Designing a nanobody against a DUF982 protein

The target is a DUF982 domain-containing protein from Rhizobiaceae.

Target sequence: MASVITILFSSRWRRSVNVGTDDLLSLQIRGPADAIRHMRENFRCKSGPTYWHAFELCHAAVRGELQTEFARAPFVAACAEDDAVARGG

Starting nanobody, numbered sequentially along the chain: QVQLQESGGGLVQAGGSLRLSCAASGTLSGPYSMGWYRQAPGKEREFVATITYTRFPFYADSVKGRFTISRDNAKNTVYLQMNSLKPEDTAVYYCAVHPYDSPTERYWGQGTQVTVSS

This is the structural model for those sequences.
Amino acid sequence: MASVITILFSSRWRRSVNVGTDDLLSLQIRGPADAIRHMRENFRCKSGPTYWHAFELCHAAVRGELQTEFARAPFVAACAEDDAVARGG
Amino acid sequence: QVQLQESGGGLVQAGGSLRLSCAASGTLSGPYSMGWYRQAPGKEREFVATITYTRFPFYADSVKGRFTISRDNAKNTVYLQMNSLKPEDTAVYYCAVHPYDSPTERYWGQGTQVTVSS
Repeated sequence: MASVITILFSSRWRRSVNVGTDDLLSLQIRGPADAIRHMRENFRCKSGPTYWHAFELCHAAVRGELQTEFARAPFVAACAEDDAVARGG
Repeated sequence: QVQLQESGGGLVQAGGSLRLSCAASGTLSGPYSMGWYRQAPGKEREFVATITYTRFPFYADSVKGRFTISRDNAKNTVYLQMNSLKPEDTAVYYCAVHPYDSPTERYWGQGTQVTVSS
């Protein structure tokens, strides 16, 4: 039996996270819902504890189980780790 | 199709403890979080605790330090250890499952009554 839950898709961090190394191509991630989409679509490595922590905390924030701001730092850490993978480590 | 079977509710005196369990069965594709909500008579259903697939917990402020959520992924079962119970914890407690692949979906159990007498 499924039900609709409150989803905070429009929730935003006080400061966006810019992803990418090229100023002309950088992508602005404004909140946990954007972060989930970015992690699903654009991450090169979707495994490991840093990735899962960010992914799950962003989901918790969207559901209102975690304050929106608290998912930002985990996401930043996951981006940094994924950037290191892209640079060959 | 997810079915949730709750157990462990009952009557307990203030200061006492109870442990709720909820086993999920049926078709669950992908990872999911599990949790507990509660509803007292005449009030809206409120968040109590959830735990992520990788076992990171979240708690409502009213239960932090008194309740502990845990899960056994091999058994698809979530547990809520409730200590230092207060009369205001009296409610029907509902188990919930939240699939990550379907963020608007939430599956509910039938509820189990917890009654805390003074």

All structures and binding changes here are computational predictions, not observations.

Problem. Sort the binder substitution T104G into one of three bins: predicted stronger binder, weaker binder, or no change.

Solution. A far stronger binder is predicted, so this candidate becomes the incumbent, the design to build on. In CDR3, Thr104 has no stable target contact, while Gly104 grazes target Ile7 and Phe9. Binder Asp101 also gains a salt bridge to target Arg40. Glycine's flexibility may let the loop settle better.

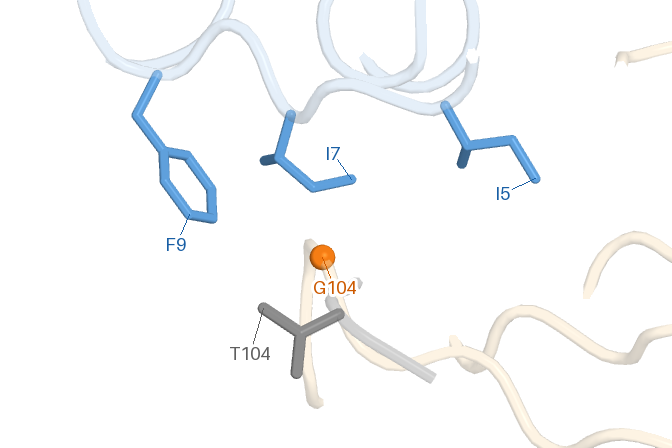
T104G, with the old side chain gray, the new one orange, and target Ile5, Ile7 and Phe9 blue. In every panel, a dashed line is a polar contact in that particular model; a bond that most other predictions lack is treated as absent in the text.

Problem. What happens to predicted binding when the incumbent carries S33A/F56T/P99S/P103I?

Solution. Predicted binding deteriorates, and the incumbent stays. Binder Ile103 reaches a largely hydrophobic target patch including Phe9, Ile36 and Val62. However, binder Ala33 loses serine's hydrogen bond to target Arg63, and Thr56 gives up phenylalanine's packing against target His53 and Leu57. The binder's Thr54 packing and Asp101 salt bridge also disappear, while position 99 has no stable contact either way. The losses plausibly outweigh the gain.

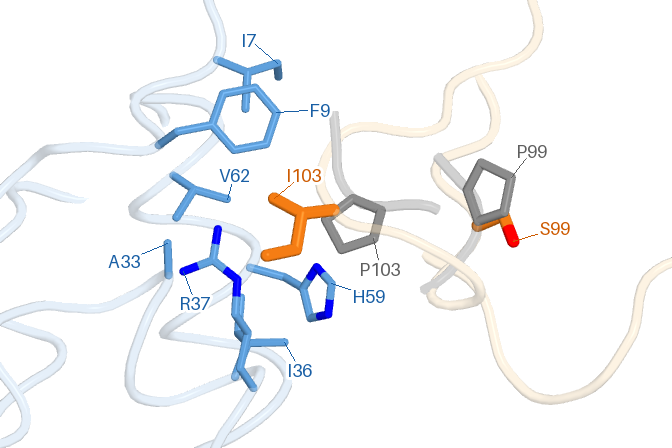
P103I and P99S, with target Phe9, Ile36, His59 and Val62.

Problem. Following T50I/Y53H, how does predicted binding compare with the incumbent's?

Solution. It is predicted to be far worse, and the candidate is dropped. No reliable pose emerges. In the incumbent's CDR2, Thr50 hydrogen-bonds to target Glu65, and the Tyr53 backbone to target Glu56. Isoleucine lacks threonine's hydroxyl, but either substitution could be responsible.

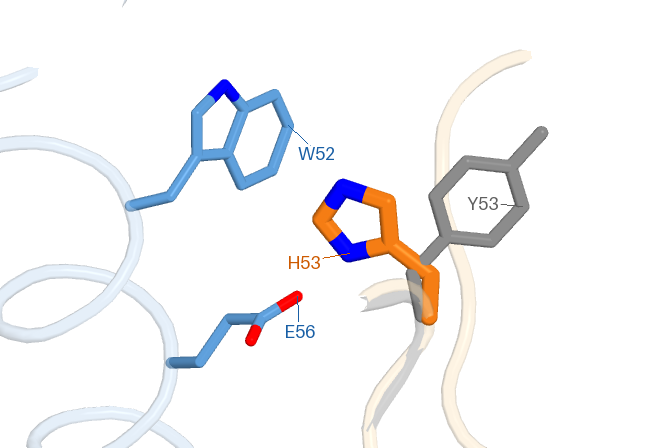
Y53H laid onto the incumbent's pose, with target Trp52 and Glu56.

Problem. Is the Y53R candidate expected to bind less or more avidly than the incumbent?

Solution. Much less avidly, by prediction, so Tyr53 stays. The pose is uncertain. Arginine could make the same backbone bond to target Glu56, so that contact does not explain the result. The aromatic ring may help shape CDR2 in a way a flexible, charged chain cannot.

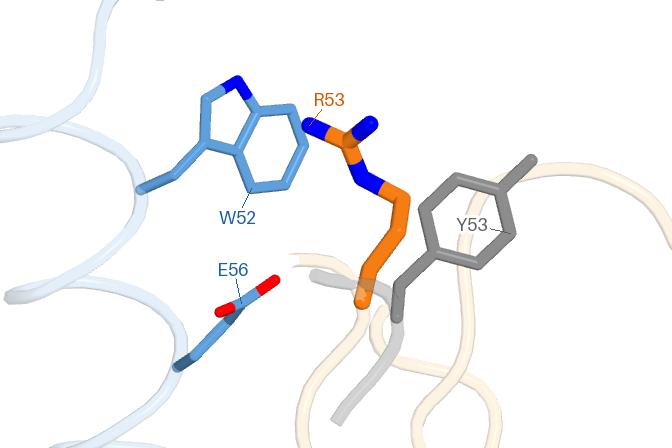
Y53R, with target Trp52 and Glu56.

Problem. Which bin fits H98Y/P103V: predicted stronger binder, weaker binder, or no change?

Solution. A weaker binder is predicted, and neither substitution is kept. Binder Tyr98 still lies against target Arg63 and adds a hydrogen bond to target His59. Binder Val103 keeps contact with target Phe9 and trades His59 for Ile36. The cost may lie elsewhere: binder Asp101 loses its salt bridge, and Thr54 its packing against target Trp52.

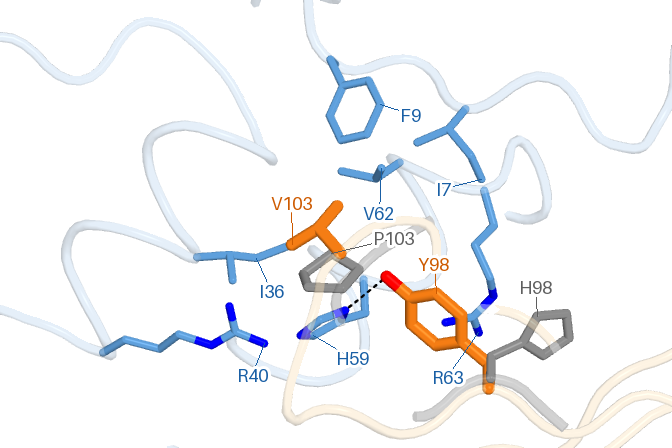
H98Y and P103V, with target Phe9, Ile36, His59 and Arg63.

Problem. What happens to predicted binding with S33D/Y53F/T54F/Y100F?

Solution. Predicted binding deteriorates sharply, and the incumbent stands. The candidate cannot be placed reliably. In the incumbent, Thr54 and Tyr100 both hydrogen-bond to target Glu56, and phenylalanine removes both hydroxyls, possibly leaving that carboxylate short of partners. Binder Ser33, which bonds to target Arg63, and Tyr53 change too, so no single cause is isolated.

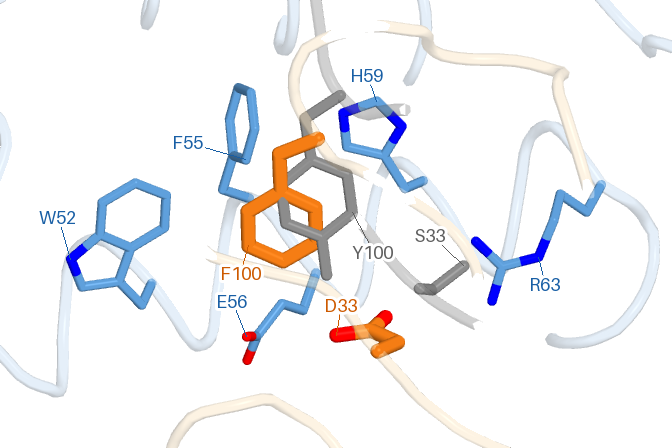
Y100F and S33D, with target Trp52, Phe55, Glu56, His59 and Arg63.

Problem. Following Y53F/Y100V, how does the candidate compare with the incumbent?

Solution. It is predicted to bind far worse and is set aside. Binder Phe53 keeps the backbone bond to target Glu56. Binder Val100 still touches target Phe55 and Glu56, but loses tyrosine's hydrogen bond and its reach to Trp52 and His59. Hydrogen bonds from binder Ser33 and Thr52 also vanish, suggesting that the large ring supports neighbouring contacts.

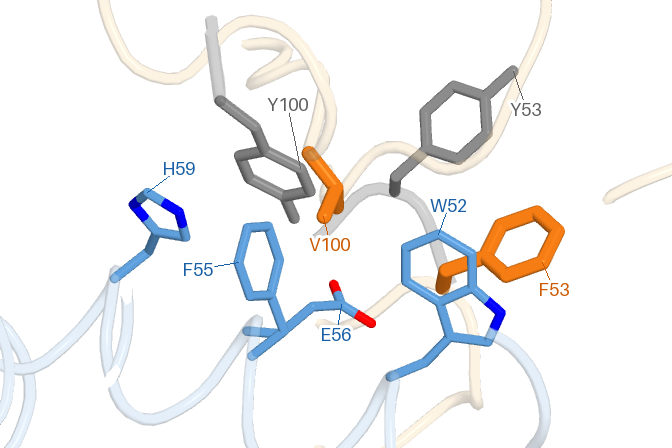
Y100V and Y53F, with target Trp52, Phe55, Glu56 and His59.

Problem. Would you expect S33R/T50V to bind less or more avidly than the incumbent?

Solution. The prediction is much less avidly, so neither is retained. With no dependable pose, the explanation rests on the old contacts. Binder Arg33 would bring a long, positive side chain toward target Arg63, and Val50 lacks the hydroxyl that bonds to target Glu65.

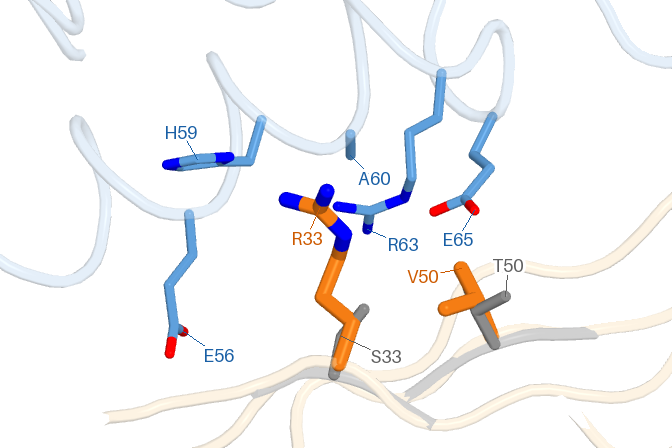
S33R and T50V laid onto the incumbent's pose, with target Arg63 and Glu65.

Problem. Sort S33W/Y100T: predicted stronger binder, weaker binder, or no change?

Solution. A far weaker binder is predicted, and the incumbent remains. The candidate's placement is unresolved. Tryptophan may crowd the spot where binder Ser33 meets target Arg63, while threonine is probably too short to cover the target helix from Trp52 to His59 as binder Tyr100 does.

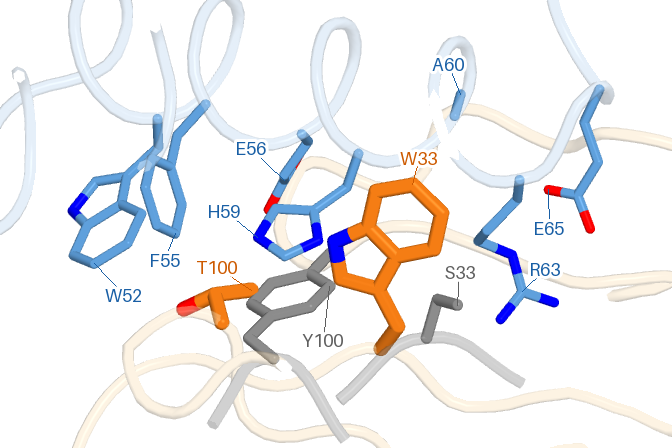
Y100T and S33W, with target Trp52, Glu56, His59 and Arg63.

Problem. What happens to predicted binding when the binder carries F58W/Y100K?

Solution. Predicted binding falls steeply, and both are discarded. No trustworthy pose is found. In the incumbent, Phe58 rests against target Leu57, Ala60, Glu65 and Leu66, where tryptophan might fit poorly. Lysine at binder position 100 could in principle pair with target Glu56, but it offers no ring to replace tyrosine's broad packing.

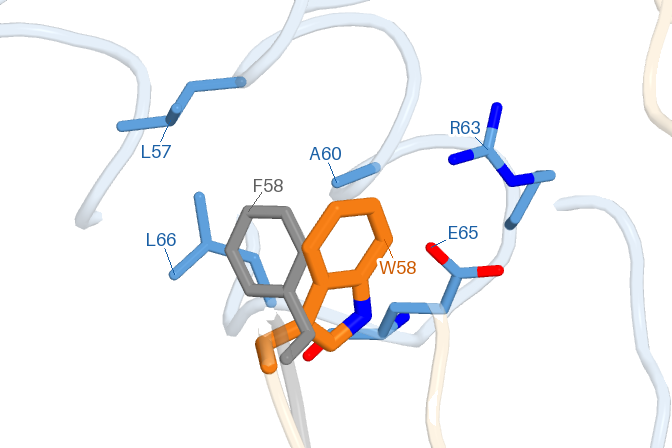
F58W laid onto the incumbent's pose, with target Leu57, Ala60, Glu65 and Leu66.

Problem. Following F58I/E105L, how does binding compare with the incumbent's?

Solution. It is predicted to be better, making this the new incumbent. Binder Ile58 retains packing only against target Leu66, and Leu105 merely brushes target Ala2, Ser3 and Ile5. The pose shifts, however, and binder Gly104 and Arg106 form backbone-to-backbone hydrogen bonds with target Ile5 and Ser3, respectively. This strand-like pairing may outweigh the loss of the binder's Thr50 hydrogen bond and Asp101 salt bridge. Neither substitution can be credited alone.

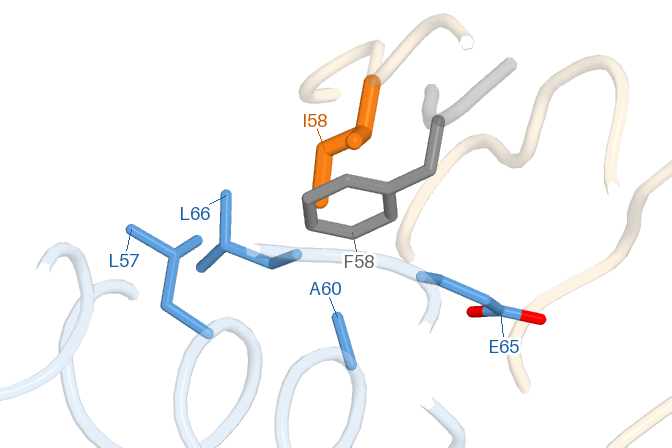
F58I, with target Leu57, Ala60, Glu65 and Leu66.

Problem. Is Y53K/Y100Q/P103V/R106K expected to bind less or more avidly than the incumbent?

Solution. Far less avidly, as modelled, and it is not carried forward. Its new contacts are uncertain. Glutamine removes the Tyr100 ring from the target helix, and binder Lys53 resembles the unfavourable Arg53. Both are plausible causes, though replacing binder Pro103, against target His59, and Arg106, against target Ile5, may contribute.

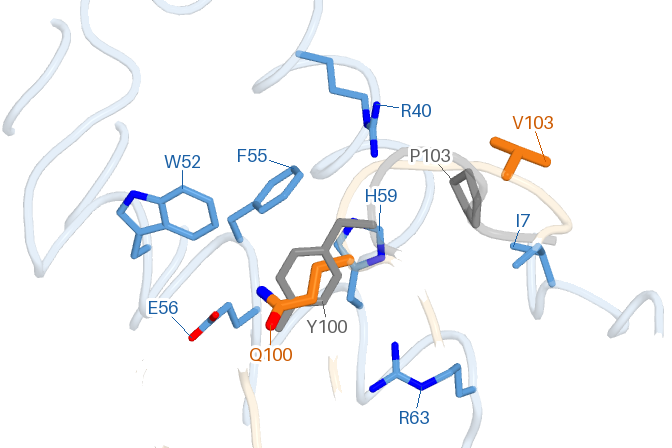
Y100Q and P103V laid onto the incumbent's pose, with target Trp52, Phe55, Glu56 and His59.

Problem. Where does Y100R/R106Y belong: predicted stronger binder, weaker binder, or no change?

Solution. It is computed to be a far weaker binder, leaving the incumbent in place. No clear pose results. Binder Tyr106 would remove a positive charge near target Arg63, but Arg100 would add one near target Arg40 while sacrificing tyrosine's aromatic packing, a plausibly greater cost.

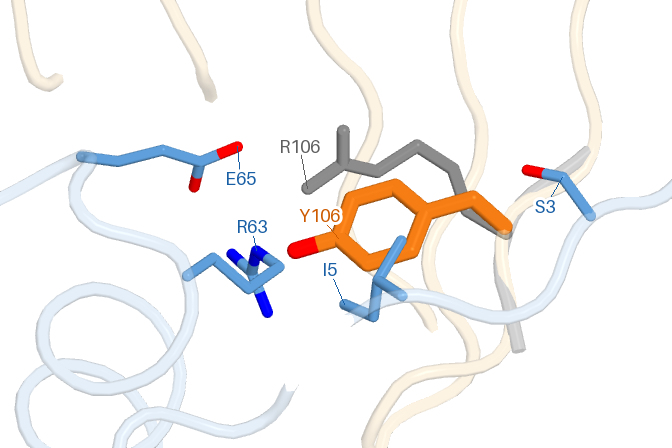
R106Y laid onto the incumbent's pose, with target Ser3, Ile5, Arg63 and Glu65.

Problem. What happens to predicted binding with S33A/T54K/D101L/L105I?

Solution. Predicted binding deteriorates greatly, and the candidate is dropped. Its pose is unreliable. Binder Asp101 and Leu105 touch the target only lightly, so suspicion falls more on the other pair. Binder Ala33 lacks the hydroxyl for target Arg63, and Lys54 replaces a compact threonine fitted against target Trp52 and Glu56.

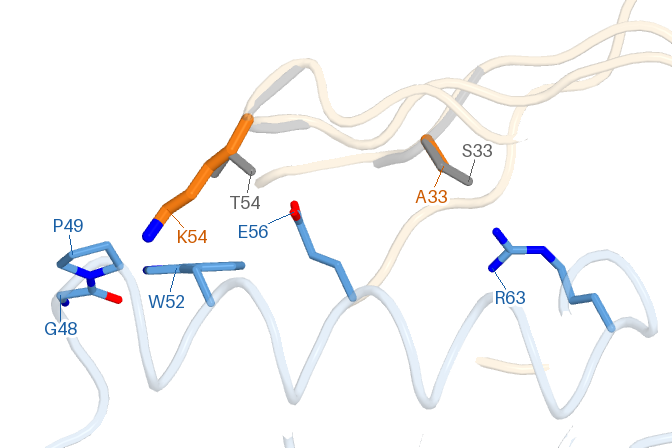
T54K and S33A laid onto the incumbent's pose, with target Trp52, Glu56 and Arg63.

Problem. Following R106A, how does the candidate compare with the incumbent?

Solution. It is predicted to bind comparably, so Arg106 stays. Alanine preserves the backbone bond to target Ser3 and the packing against target Ile5. Removing the positive charge near target Arg63 brings no clear benefit. This position seems to work largely through its backbone.

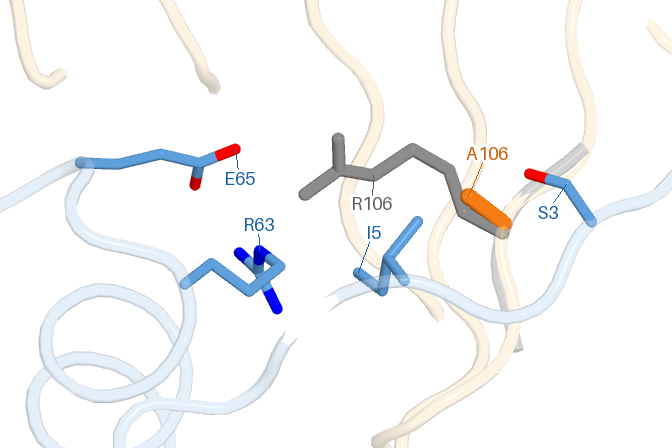
R106A, with target Ser3, Ile5, Arg63 and Glu65.

Problem. Would you expect Y53F/H98D/S102N/P103I to bind less or more avidly than the incumbent?

Solution. More avidly, by prediction, and it becomes the incumbent. Binder Asp98 replaces histidine's hydrogen bond to target Arg63 with a salt bridge, although it sits near the like-charged target Glu65. Binder Ile103 keeps contact with target His59 and adds Ile7 and Ile36. Binder Phe53 retains its backbone bond, and position 102 still has no stable contact. Charge pairing and hydrophobic packing plausibly help, but their shares cannot be separated.

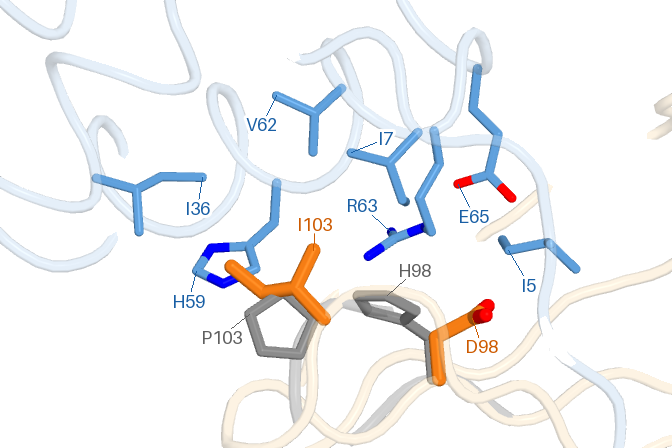
P103I and H98D, with target Ile7, Ile36, His59, Arg63 and Glu65.

Problem. Sort F53L/Y100I: predicted stronger binder, weaker binder, or no change?

Solution. A far weaker binder is predicted, and the incumbent holds. Binder Leu53 keeps the backbone bond to target Glu56. Binder Ile100 contacts target Phe55, Glu56 and His59, but loses Trp52 and the hydrogen bonds to Glu56 and Arg40. As in the Val100 candidate, binder Ser33 and Thr52 lose their hydrogen bonds, suggesting that hydrophobicity alone cannot replace tyrosine.

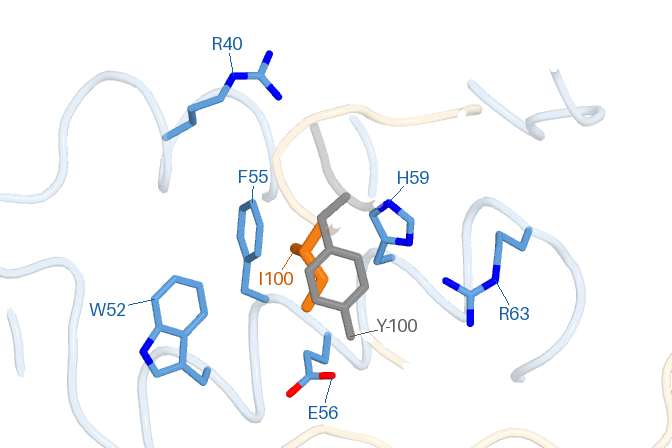
Y100I, with target Arg40, Trp52, Phe55, Glu56 and His59.

The best design overall carries Y53F/F58I/H98D/S102N/P103I/T104G/E105L. It has a confidently modelled interface and is predicted to bind far better than the starting nanobody.

Final sequence: QVQLQESGGGLVQAGGSLRLSCAASGTLSGPYSMGWYRQAPGKEREFVATITFTRFPIYADSVKGRFTISRDNAKNTVYLQMNSLKPEDTAVYYCAVDPYDNIGLRYWGQGTQVTVSS

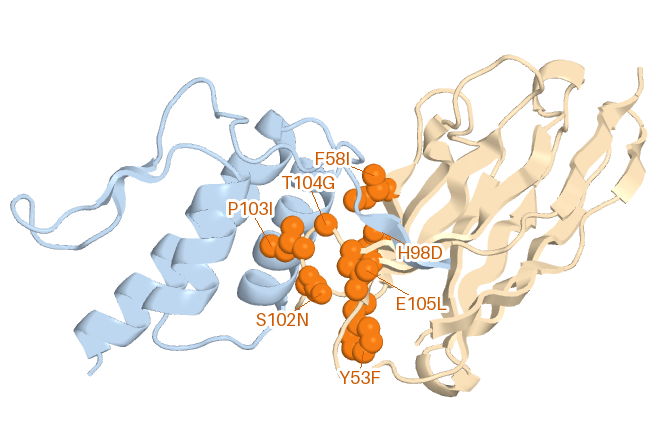
The final complex, with the target pale blue, the binder pale orange, and side chains that differ from the start as orange spheres.

The predictions favor a binder that covers the target helix from Trp52 to Arg63. Binder Tyr100 supplies a broad ring and a hydroxyl, and joins the small, polar Thr52 and Thr54 in hydrogen-bonding to target Glu56. Target Arg63 appears best served by a small hydroxyl at binder position 33 and a carboxylate at 98. Hydrophobic binder residues Phe56, Ile58 and Ile103 pack around this core.

The predictions also favor backbone pairing with the target's N-terminal segment, through binder Gly104, Arg106 and Trp108. Glycine at 104 is the only gain isolated by a single substitution, while position 106 tolerates alanine.

They argue against positive charge at binder position 53, where tyrosine or phenylalanine is accommodated, and against replacing Ser33, Thr50, Thr54 or Tyr100. Every candidate altering one of those four fares worse in the predictions, though always alongside other substitutions.